Scientist: The target is a bacterial PIN domain-containing protein, and the binder is a nanobody.

Target sequence: MSCFLDTHITIWLYEKRLDLLSEKAKQYIEKNDLFISPVVKLEIEYLFEIKKIKDNSETICNFLEKTIDLKIEKSSFPEIIKISLNEKWTRDPFDRIIVAHSKLKDYTLISKDKKINKNYFRTLY

Starting nanobody: QVQLVESGGGLVQAEGSLRLSCLVSGDLYRIGNMGWYRQAPGKQREFVARIRSGGGIEYADSVRGRFTISKDNSKKTLYLQMGSLQPEDTAVYYCRLEGLDDYWGQGTQVTVSS

Structure prediction before any mutation:
């Protein structure tokens, strides 16, 4: 089976902050193929540019691909956007697209974000 | 904490076979590349075989065709099936997990006699 990671989960895996993940989330990550939406890579680069994190998106994504086989999911962007127009519970376009992409694939999304958990029932943390 | 415990080593005659096991305990054991390395007396530790996290398998040229790496996720165990063993295969064999962190087992001795 497959799952998506949100931006924070992806960064925490890179930083080895497994203490921030529940036991259930760790078990789910262990059992499933791991994906991120391309917009997660964009959000990582944005966080790097504003100096919230120390490494850029290429460094983080390449490391996680090599070590844990993290993949960028390649569904049609227009289809993802079409679904994202319905995610009106947030003004954060990254969250709208991440949840829409997860809904398109019917994948579990691993996220600690409370708004995401409230608005996508396949969210796990 | 991930812990790796090797077993299955021993003394075997040339052309014989052995199966090594590496029992993995701890969180996230399936995240990472799992492999076998070996160190003969007086030599540097060398790569033997690896299963990448995505399932790809690699072998050192010296063992290709004679050794088979596999894993059983339900038993949390990595295996190395060693066939057509020769005296130059004599070494301590180590299990390694290359994931978010790097973990090594304690090693198991394999001795191949003529």
């Amino acid at each position: 089976m497959s799952c998506f990671l949100d931006t924070h989960i992806t960064i925490w895996l890179y930083e080895k902050r497994l203490d921030l993940l529940s036991e259930k989330a760790k078990q789910y990550i262990e059992k499933n193929d791991l994906f991120i939406s391309p917009v997660v890579k964009l959000e990582i680069e944005y966080l790097f540019e504003i100096k919230k994190i120390k490494d850029n998106s290429e460094t983080i994504c390449n490391f996680l691909e090599k070590t844990i086989d993290l993949k960028i999911e390649k569904s049609s962007f227009p289809e993802i956007i079409k679904i994202s127009l319905n995610e009106k519970w947030t003004r954060d376009p990254f969250d709208r697209i991440i949840v829409a992409h997860s809904k398109l694939k019917d994948y579990t999304l691993i996220s600690k974000d409370k708004k995401i958990n409230k608005n996508y029932f396949r969210t796990l943390y | 904490q991930v812990q790796l415990v090797e077993s299955g080593g021993g003394l075997v005659q040339a052309e014989g076979s052995l199966r090594l096991s590496c029992l993995v305990s701890g969180d996230l054991y399936r995240i990472g590349n799992m492999g076998w390395y070996r160190q003969a007396p007086g030599k540097q530790r060398e790569f033997v075989a690896r299963i990448r996290s995505g399932g790809g398998i690699e072998y050192a040229d010296s063992v290709r065709g004679r050794f088979t790496i596999s894993k059983d996720n339900s038993k949390k165990t990595l295996y190395l099936q060693m066939g057509s063993l020769q005296p130059e295969d004599t070494a301590v064999y180590y299990c390694r997990l290359e994931g978010l962190d790097d973990y090594w087992g304690q090693g198991t001795q394999v001795t191949v006699s003529s």

What is the site like?

Colleague: It is largely helical. Hydrophobic target residues, including Leu13, Leu18, Ile29 and Ile68, lie among charged ones such as Lys16, Lys26, Glu30 and Asp69. Numbering runs sequentially along each chain, with no antibody scheme. All structures and outcomes here come from computation, not measurement. Each mutant is compared with the template, meaning the best nanobody so far.

Scientist: Can you tell me whether Leu28Val with Gly32Glu, both in CDR1, improves or worsens binding?

Colleague: It worsens predicted binding greatly. In the template, Leu28 rests against target Leu18 and Lys26, while Gly32 grazes target Thr67 and Ile68. The mutant has no reliable pose. Valine has less reach and glutamate adds bulk and charge, so either could be responsible.

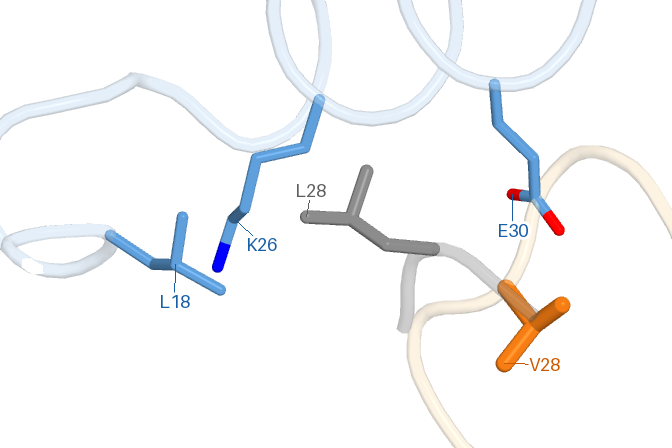
Leu28Val overlaid on the template pose near target Leu18, Lys26 and Glu30, with the old side chain gray, the new one orange and target residues blue. Only one of the repeated predictions is pictured each time, with dashes for its possible hydrogen bonds; the text counts only contacts that most of the models share.

Scientist: Is Gly54Ser in CDR2 with Gly99Met in CDR3 harmful or helpful?

Colleague: Harmful, the predictions suggest. Gly54 just brushes target Asp69, and Gly99 does the same to target Phe63 and Thr67. The mutant cannot be placed with confidence. The loops may need the flexibility or small size of one or both glycines.

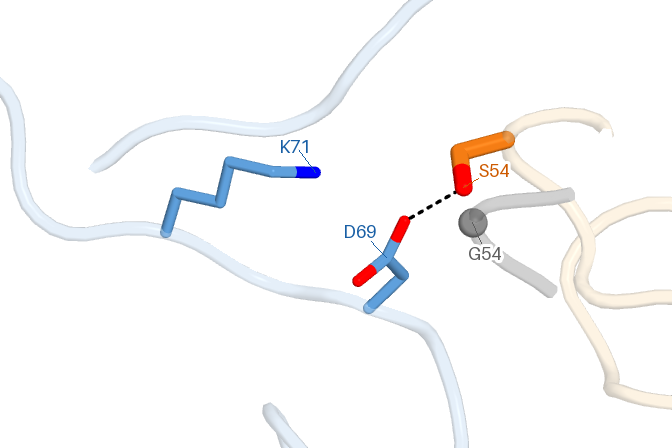
Gly54Ser near target Asp69 and Lys71.

Scientist: Hypothetically, would Tyr29Lys with Gly54His make binding worse or better?

Colleague: Much worse, as modelled. The binder's Tyr29 lies against target Glu30 and hydrogen-bonds to it through its own backbone. Lysine might seem a natural partner for that glutamate, but no convincing pose emerges, and the two substitutions cannot be judged separately.

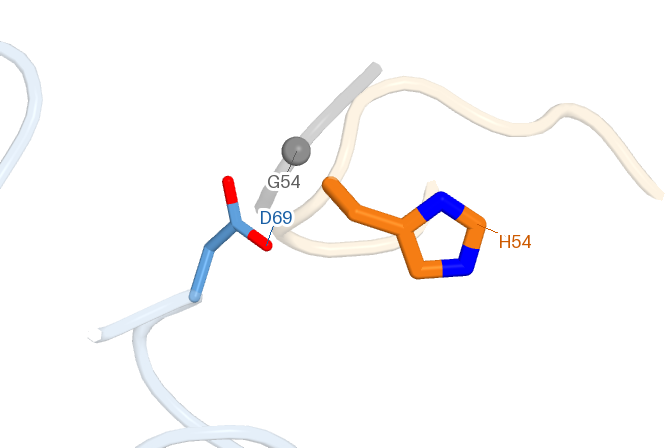
Gly54His overlaid on the template pose near target Asp69.

Scientist: Does Gly54Pro alone improve or worsen binding?

Colleague: It worsens it, by prediction, and again the pose is uncertain. Since Gly54 hardly meets target Asp69, I infer that its value lies in the backbone shapes it permits or the space it leaves. Proline restricts both.

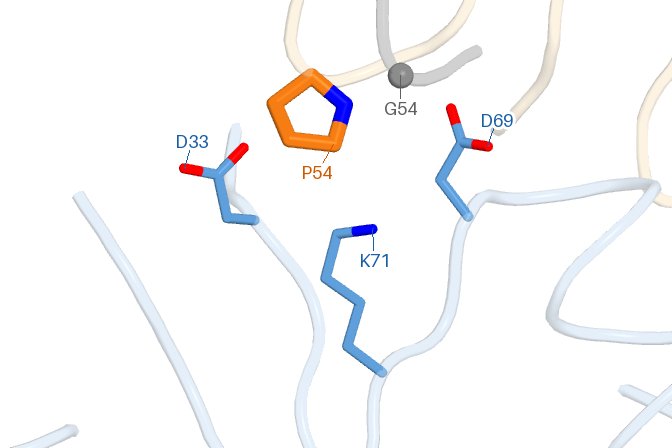
Gly54Pro near target Asp33, Asp69 and Lys71.

Scientist: Is Ile31Lys, in CDR1, harmful or helpful?

Colleague: Helpful, according to the predictions. Ile31 sits against target Ile29 and Ile68. Lysine keeps the Ile68 contact, reaches target Glu30 and Leu34, and hydrogen-bonds to the backbone of target Asn32. It probably suits this spot because its long carbon chain can cover hydrophobic surface while its amine finds a carbonyl. The binder's Asp27 and Leu28 also gain packing, although Ser53 loses its bond to the target Ile68 backbone. This mutant becomes the template.

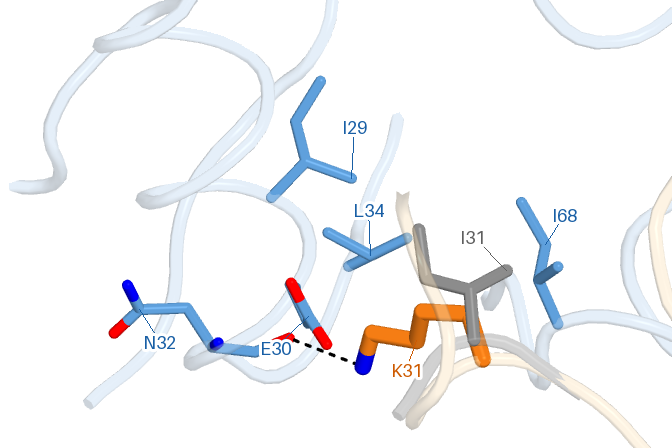
Ile31Lys among target Ile29, Glu30, Asn32, Leu34 and Ile68.

Scientist: Would Tyr29Leu, Arg30Phe and Asp101Gly together make binding worse or better?

Colleague: Better, as computed. Leu29 gives up tyrosine's backbone bond to target Glu30 but nestles against target Lys26 and Ile29 as well as Glu30, which may be a snugger hydrophobic fit. Phe30 keeps arginine's packing and backbone bond to the same glutamate. In CDR3, Gly101 loses aspartate's salt bridge with target Lys16, while neighboring Leu100 picks up a backbone bond to that lysine. No single substitution can take the credit, and all three carry forward.

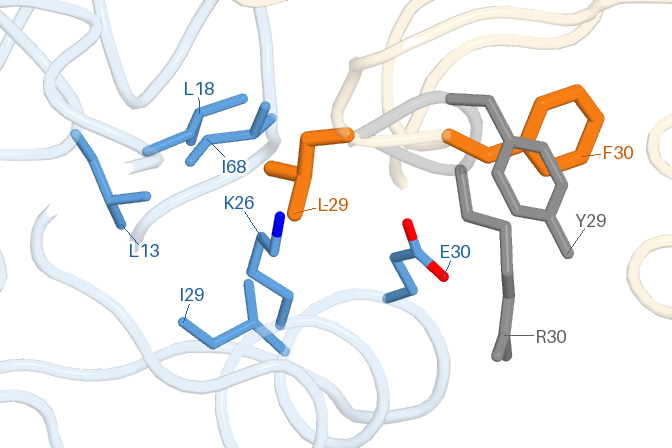
Tyr29Leu and Arg30Phe, with the earlier binder overlaid on the new pose, near target Leu13, Leu18, Lys26, Ile29, Glu30 and Ile68.

Scientist: Can you tell me whether Phe30Tyr with Ser53Gly improves or worsens binding?

Colleague: It is predicted to worsen it. Tyr30 makes the same contacts with target Glu30 as phenylalanine. In this template, CDR2's Ser53 touches target Ile68 and hydrogen-bonds to the backbone of target Thr67 and Asp69, whereas glycine only skims Asp69. That loss is the likelier cause, though it is not isolated.

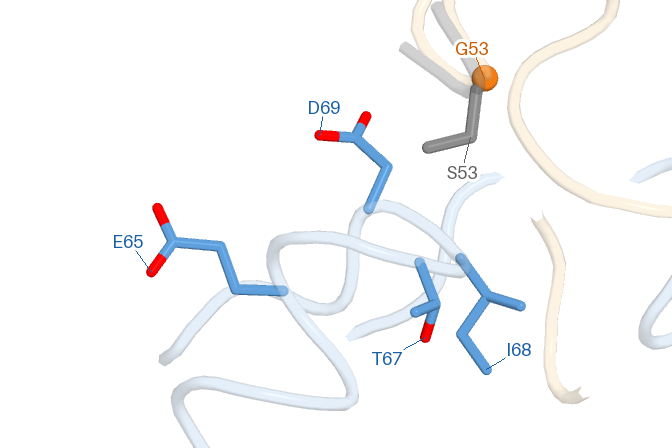
Ser53Gly near target Glu65, Thr67, Ile68 and Asp69.

Scientist: Is the combination of Asn33Leu, Ser53Tyr and Gly99Thr harmful or helpful?

Colleague: Harmful, in the model. CDR1's Asn33 hydrogen-bonds to the backbone of target Lys66, which a leucine side chain cannot do, and Leu33 makes no lasting contact. Tyr53 trades serine's bonds for one to that Lys66 backbone and spreads over target Thr67, Ile68 and Asp69. Thr99, like glycine, stays marginal. The added coverage seems not to repay the lost bonds.

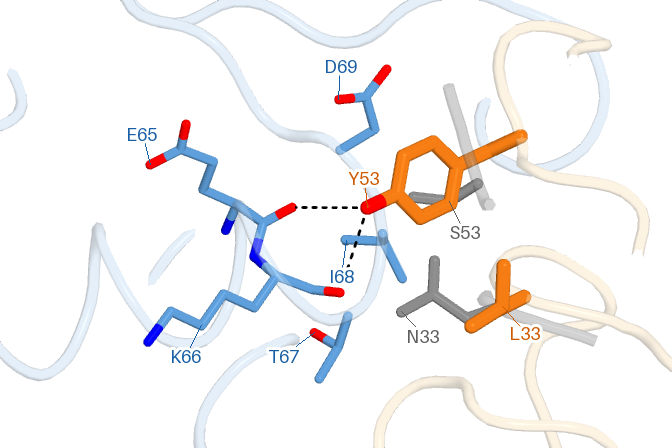
Ser53Tyr and Asn33Leu near target Glu65, Lys66, Thr67, Ile68 and Asp69.

Scientist: Hypothetically, would Ser53Ala with Glu98Asn make binding worse or better?

Colleague: Better, by prediction. Alanine drops serine's hydrogen bonds but fits against target Ile68 and Asp69, so a small side chain may matter more here than a hydroxyl. In CDR3, Asn98 removes a negative charge and only grazes target Thr67, as glutamate does. The contacts do not show which substitution helps. Both enter the template.

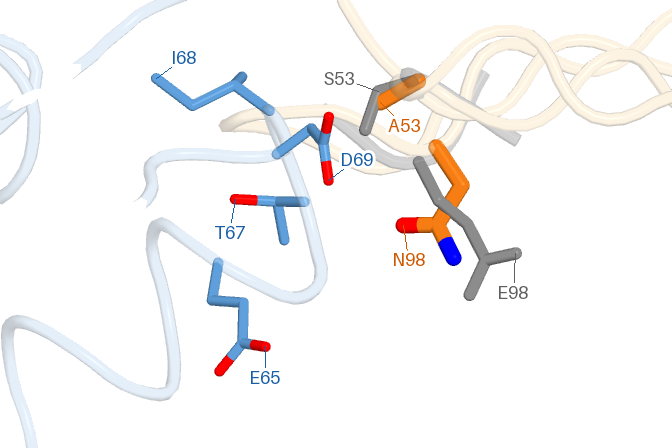
Ser53Ala and Glu98Asn near target Glu65, Thr67, Ile68 and Asp69.

Scientist: Does Leu28Arg improve or worsen binding?

Colleague: It worsens predicted binding. Leu28 now has only light contact with target Leu18 and Glu30. Arginine keeps that and approaches target Lys16, while the binder's Lys31 loses a bond it makes in this template to the target Glu30 backbone. A positive charge beside Lys16 may be unwelcome.

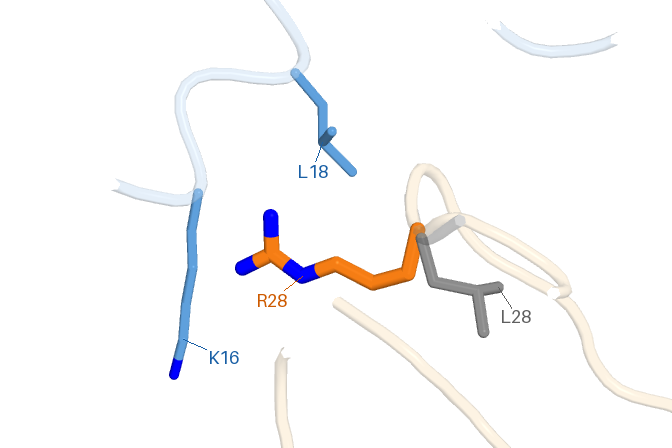
Leu28Arg near target Lys16 and Leu18.

Scientist: Is Gly54Tyr harmful or helpful?

Colleague: Harmful, the computation suggests. The ring presses against target Asp69, which glycine scarcely reaches, but the binder's Phe30 loses its packing against target Glu30. Every mutant replacing Gly54 so far fares worse, which fits a loop that needs glycine there.

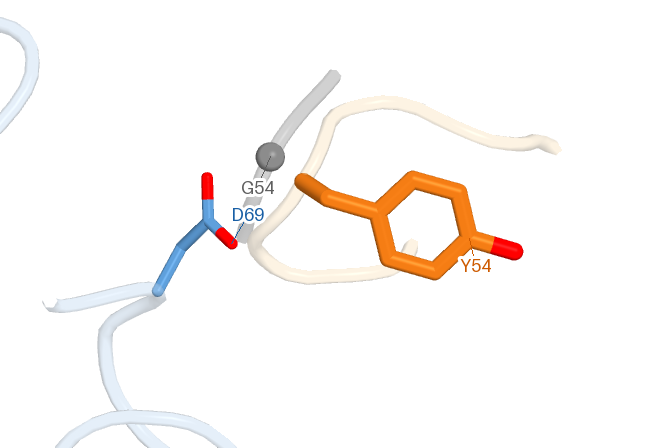
Gly54Tyr beside target Asp69.

Scientist: Would Phe30Arg, Lys31Phe and Leu100Asn together make binding worse or better?

Colleague: Far worse, as predicted, with no trustworthy pose. In the template, Lys31 bonds to the backbone of target Ile29, Glu30 and Asn32, which phenylalanine's ring cannot do. Leu100 covers target Leu13 and Ile68, a poor setting for polar asparagine. Arg30 occurs in earlier templates, so I suspect the other two more.

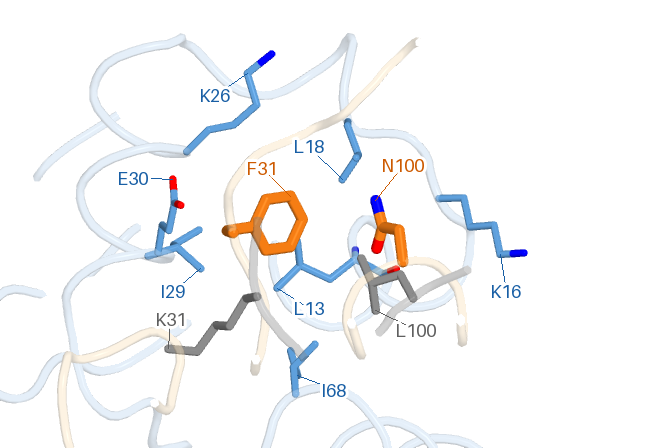
Lys31Phe and Leu100Asn near target Leu13, Lys16, Leu18, Lys26, Ile29, Glu30 and Ile68.

Scientist: Can you tell me whether Leu29Val, Gly32Arg and Asn98Ser improve or worsen binding?

Colleague: They worsen it sharply in the prediction. Unlike glycine, Arg32 forms a salt bridge with target Glu30, but the pose shifts and the binder's Lys31 loses its bond to that residue's backbone. Val29 retains only a glancing contact with Glu30, and Ser98 remains peripheral at target Thr67. The salt bridge may come at the expense of CDR1's overall fit.

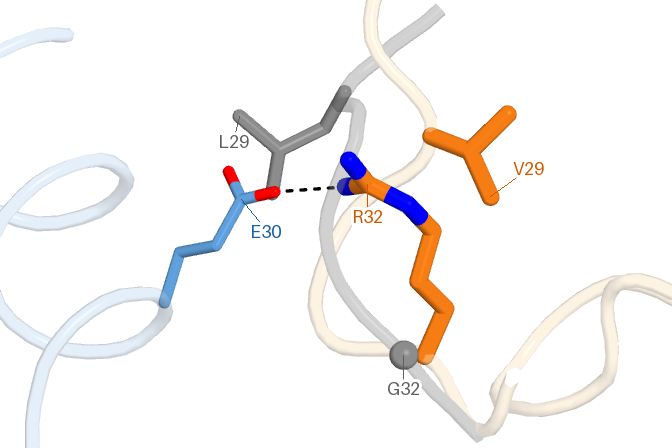
Leu29Val and Gly32Arg near target Glu30, with the earlier binder overlaid on the new pose.

Scientist: Is Leu28Ile with Leu29Val harmful or helpful?

Colleague: Neither, apparently; predicted binding is about the same, so the template stays. Ile28 remains at the fringe. Val29 leans on target Leu18 and Lys26, where leucine uses Lys26, Ile29 and Glu30, and the binder's Leu100 loses its backbone bond to target Lys16. Valine's tolerance here points toward Arg32 or Ser98 as the previous mutant's problem.

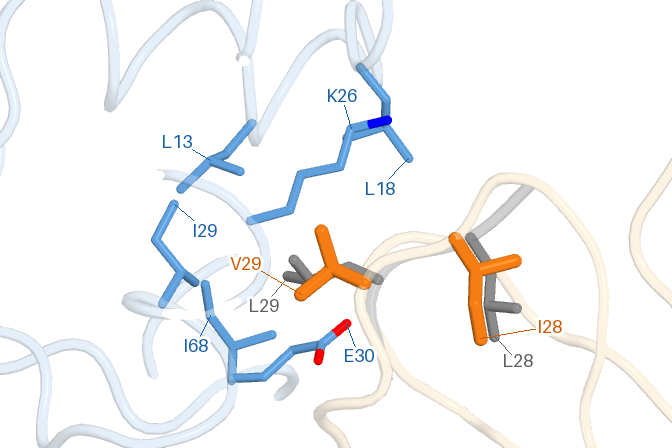
Leu29Val and Leu28Ile near target Leu13, Leu18, Lys26, Ile29, Glu30 and Ile68.

Scientist: Hypothetically, would Leu100Ser make binding worse or better?

Colleague: Worse, as modelled. Leucine fills the space by target Leu13 and Ile68 and bonds through its backbone to target Lys16. Serine only brushes these residues, and the binder's Lys31 loses packing on target Ile29 and its bond to the Glu30 backbone. Serine is probably too small and polar for this patch.

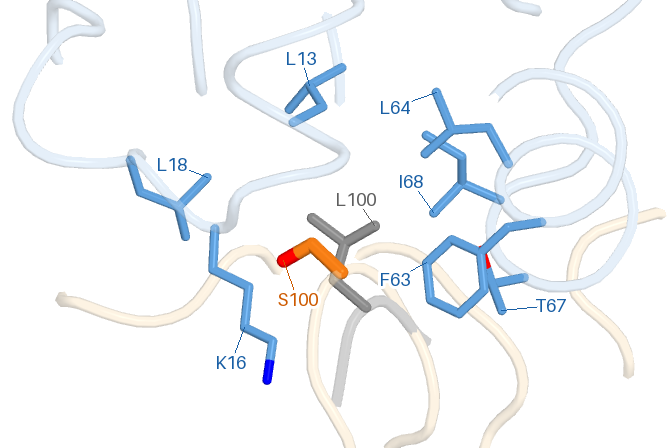
Leu100Ser near target Leu13, Lys16, Leu18, Phe63, Leu64, Thr67 and Ile68.

Scientist: Does Leu100Trp improve or worsen binding?

Colleague: It worsens predicted binding considerably. Tryptophan keeps the backbone bond and lies against target Leu13, Lys16 and Leu18, but leaves Ile68. The binder's Lys31 and Asn33 lose their bonds to the backbone of target Glu30 and Lys66, respectively, and its Lys76 comes near the like-charged target Lys26. The large ring seems to push the rest of the interface out of register.

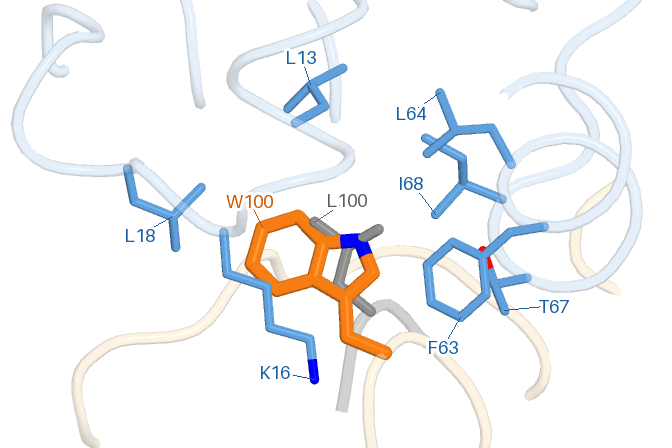
Leu100Trp near target Leu13, Lys16, Leu18, Phe63, Leu64, Thr67 and Ile68.

Scientist: Are Leu29Arg, Ala53Val and Leu100Tyr together harmful or helpful?

Colleague: Very harmful, by prediction. Arg29 gains a salt bridge with target Glu30 but abandons target Lys26 and Ile29. Val53 keeps alanine's contacts. Tyr100 touches more of the hydrophobic patch and bonds to the target Leu13 backbone, yet loses the bond to Lys16. The binder's Phe30 and Lys31 also lose contacts. This resembles the tryptophan result, though the blame cannot be divided.

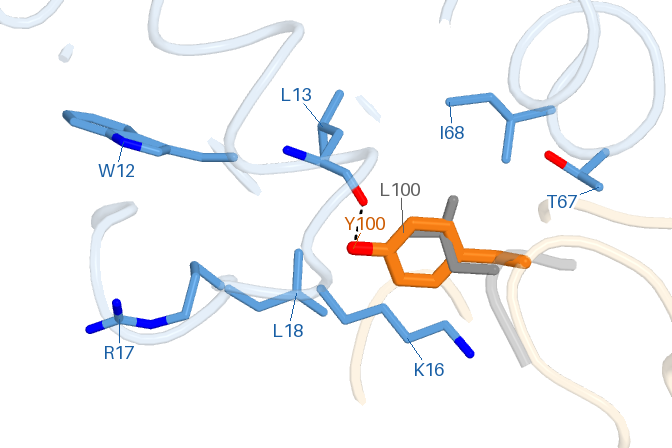
Leu100Tyr near target Trp12, Leu13, Lys16, Arg17, Leu18, Thr67 and Ile68.

Scientist: Which design is best overall?

Colleague: The one carrying Tyr29Leu, Arg30Phe, Ile31Lys, Ser53Ala, Glu98Asn and Asp101Gly. It is predicted to bind far better than the start, with a confidently modelled interface.

Final nanobody: QVQLVESGGGLVQAEGSLRLSCLVSGDLLFKGNMGWYRQAPGKQREFVARIRAGGGIEYADSVRGRFTISKDNSKKTLYLQMGSLQPEDTAVYYCRLNGLGDYWGQGTQVTVSS

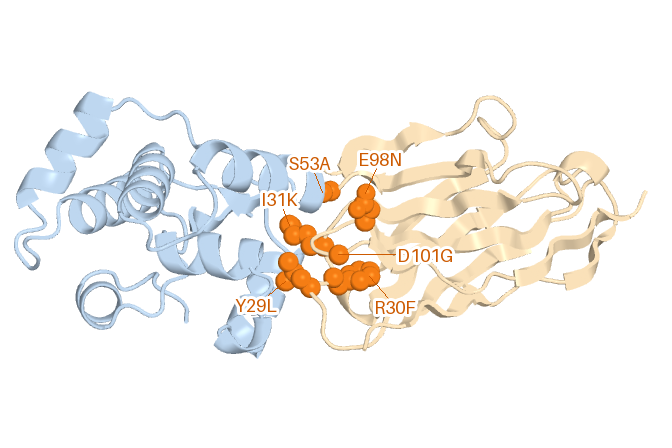
The final complex, with the target pale blue, the binder pale orange and side chains that differ from the start as orange spheres.

Scientist: So what does this target want from a binder?

Colleague: The predictions favor moderate hydrophobic side chains together with hydrogen bonds to the target's backbone. In CDR1, that means an aliphatic residue at 29 against target Lys26 and Ile29, Phe30 against target Glu30, Lys31 reaching the backbone from target Ile29 to Asn32, and Asn33 bonding to the backbone of target Lys66. In CDR2, they favor a small side chain such as alanine at 53 against target Ile68, followed by glycine. In CDR3, they favor Leu100 against target Leu13 and Ile68.

They disfavor small polar or bulky aromatic residues at binder position 100, arginine at 28 and replacing Gly54. Less certainly, Gly32 and Gly99 seem best left alone. Both mutants that add a salt bridge to target Glu30 fare far worse, so the predictions favor preserving the fit of the loops over adding charge pairs.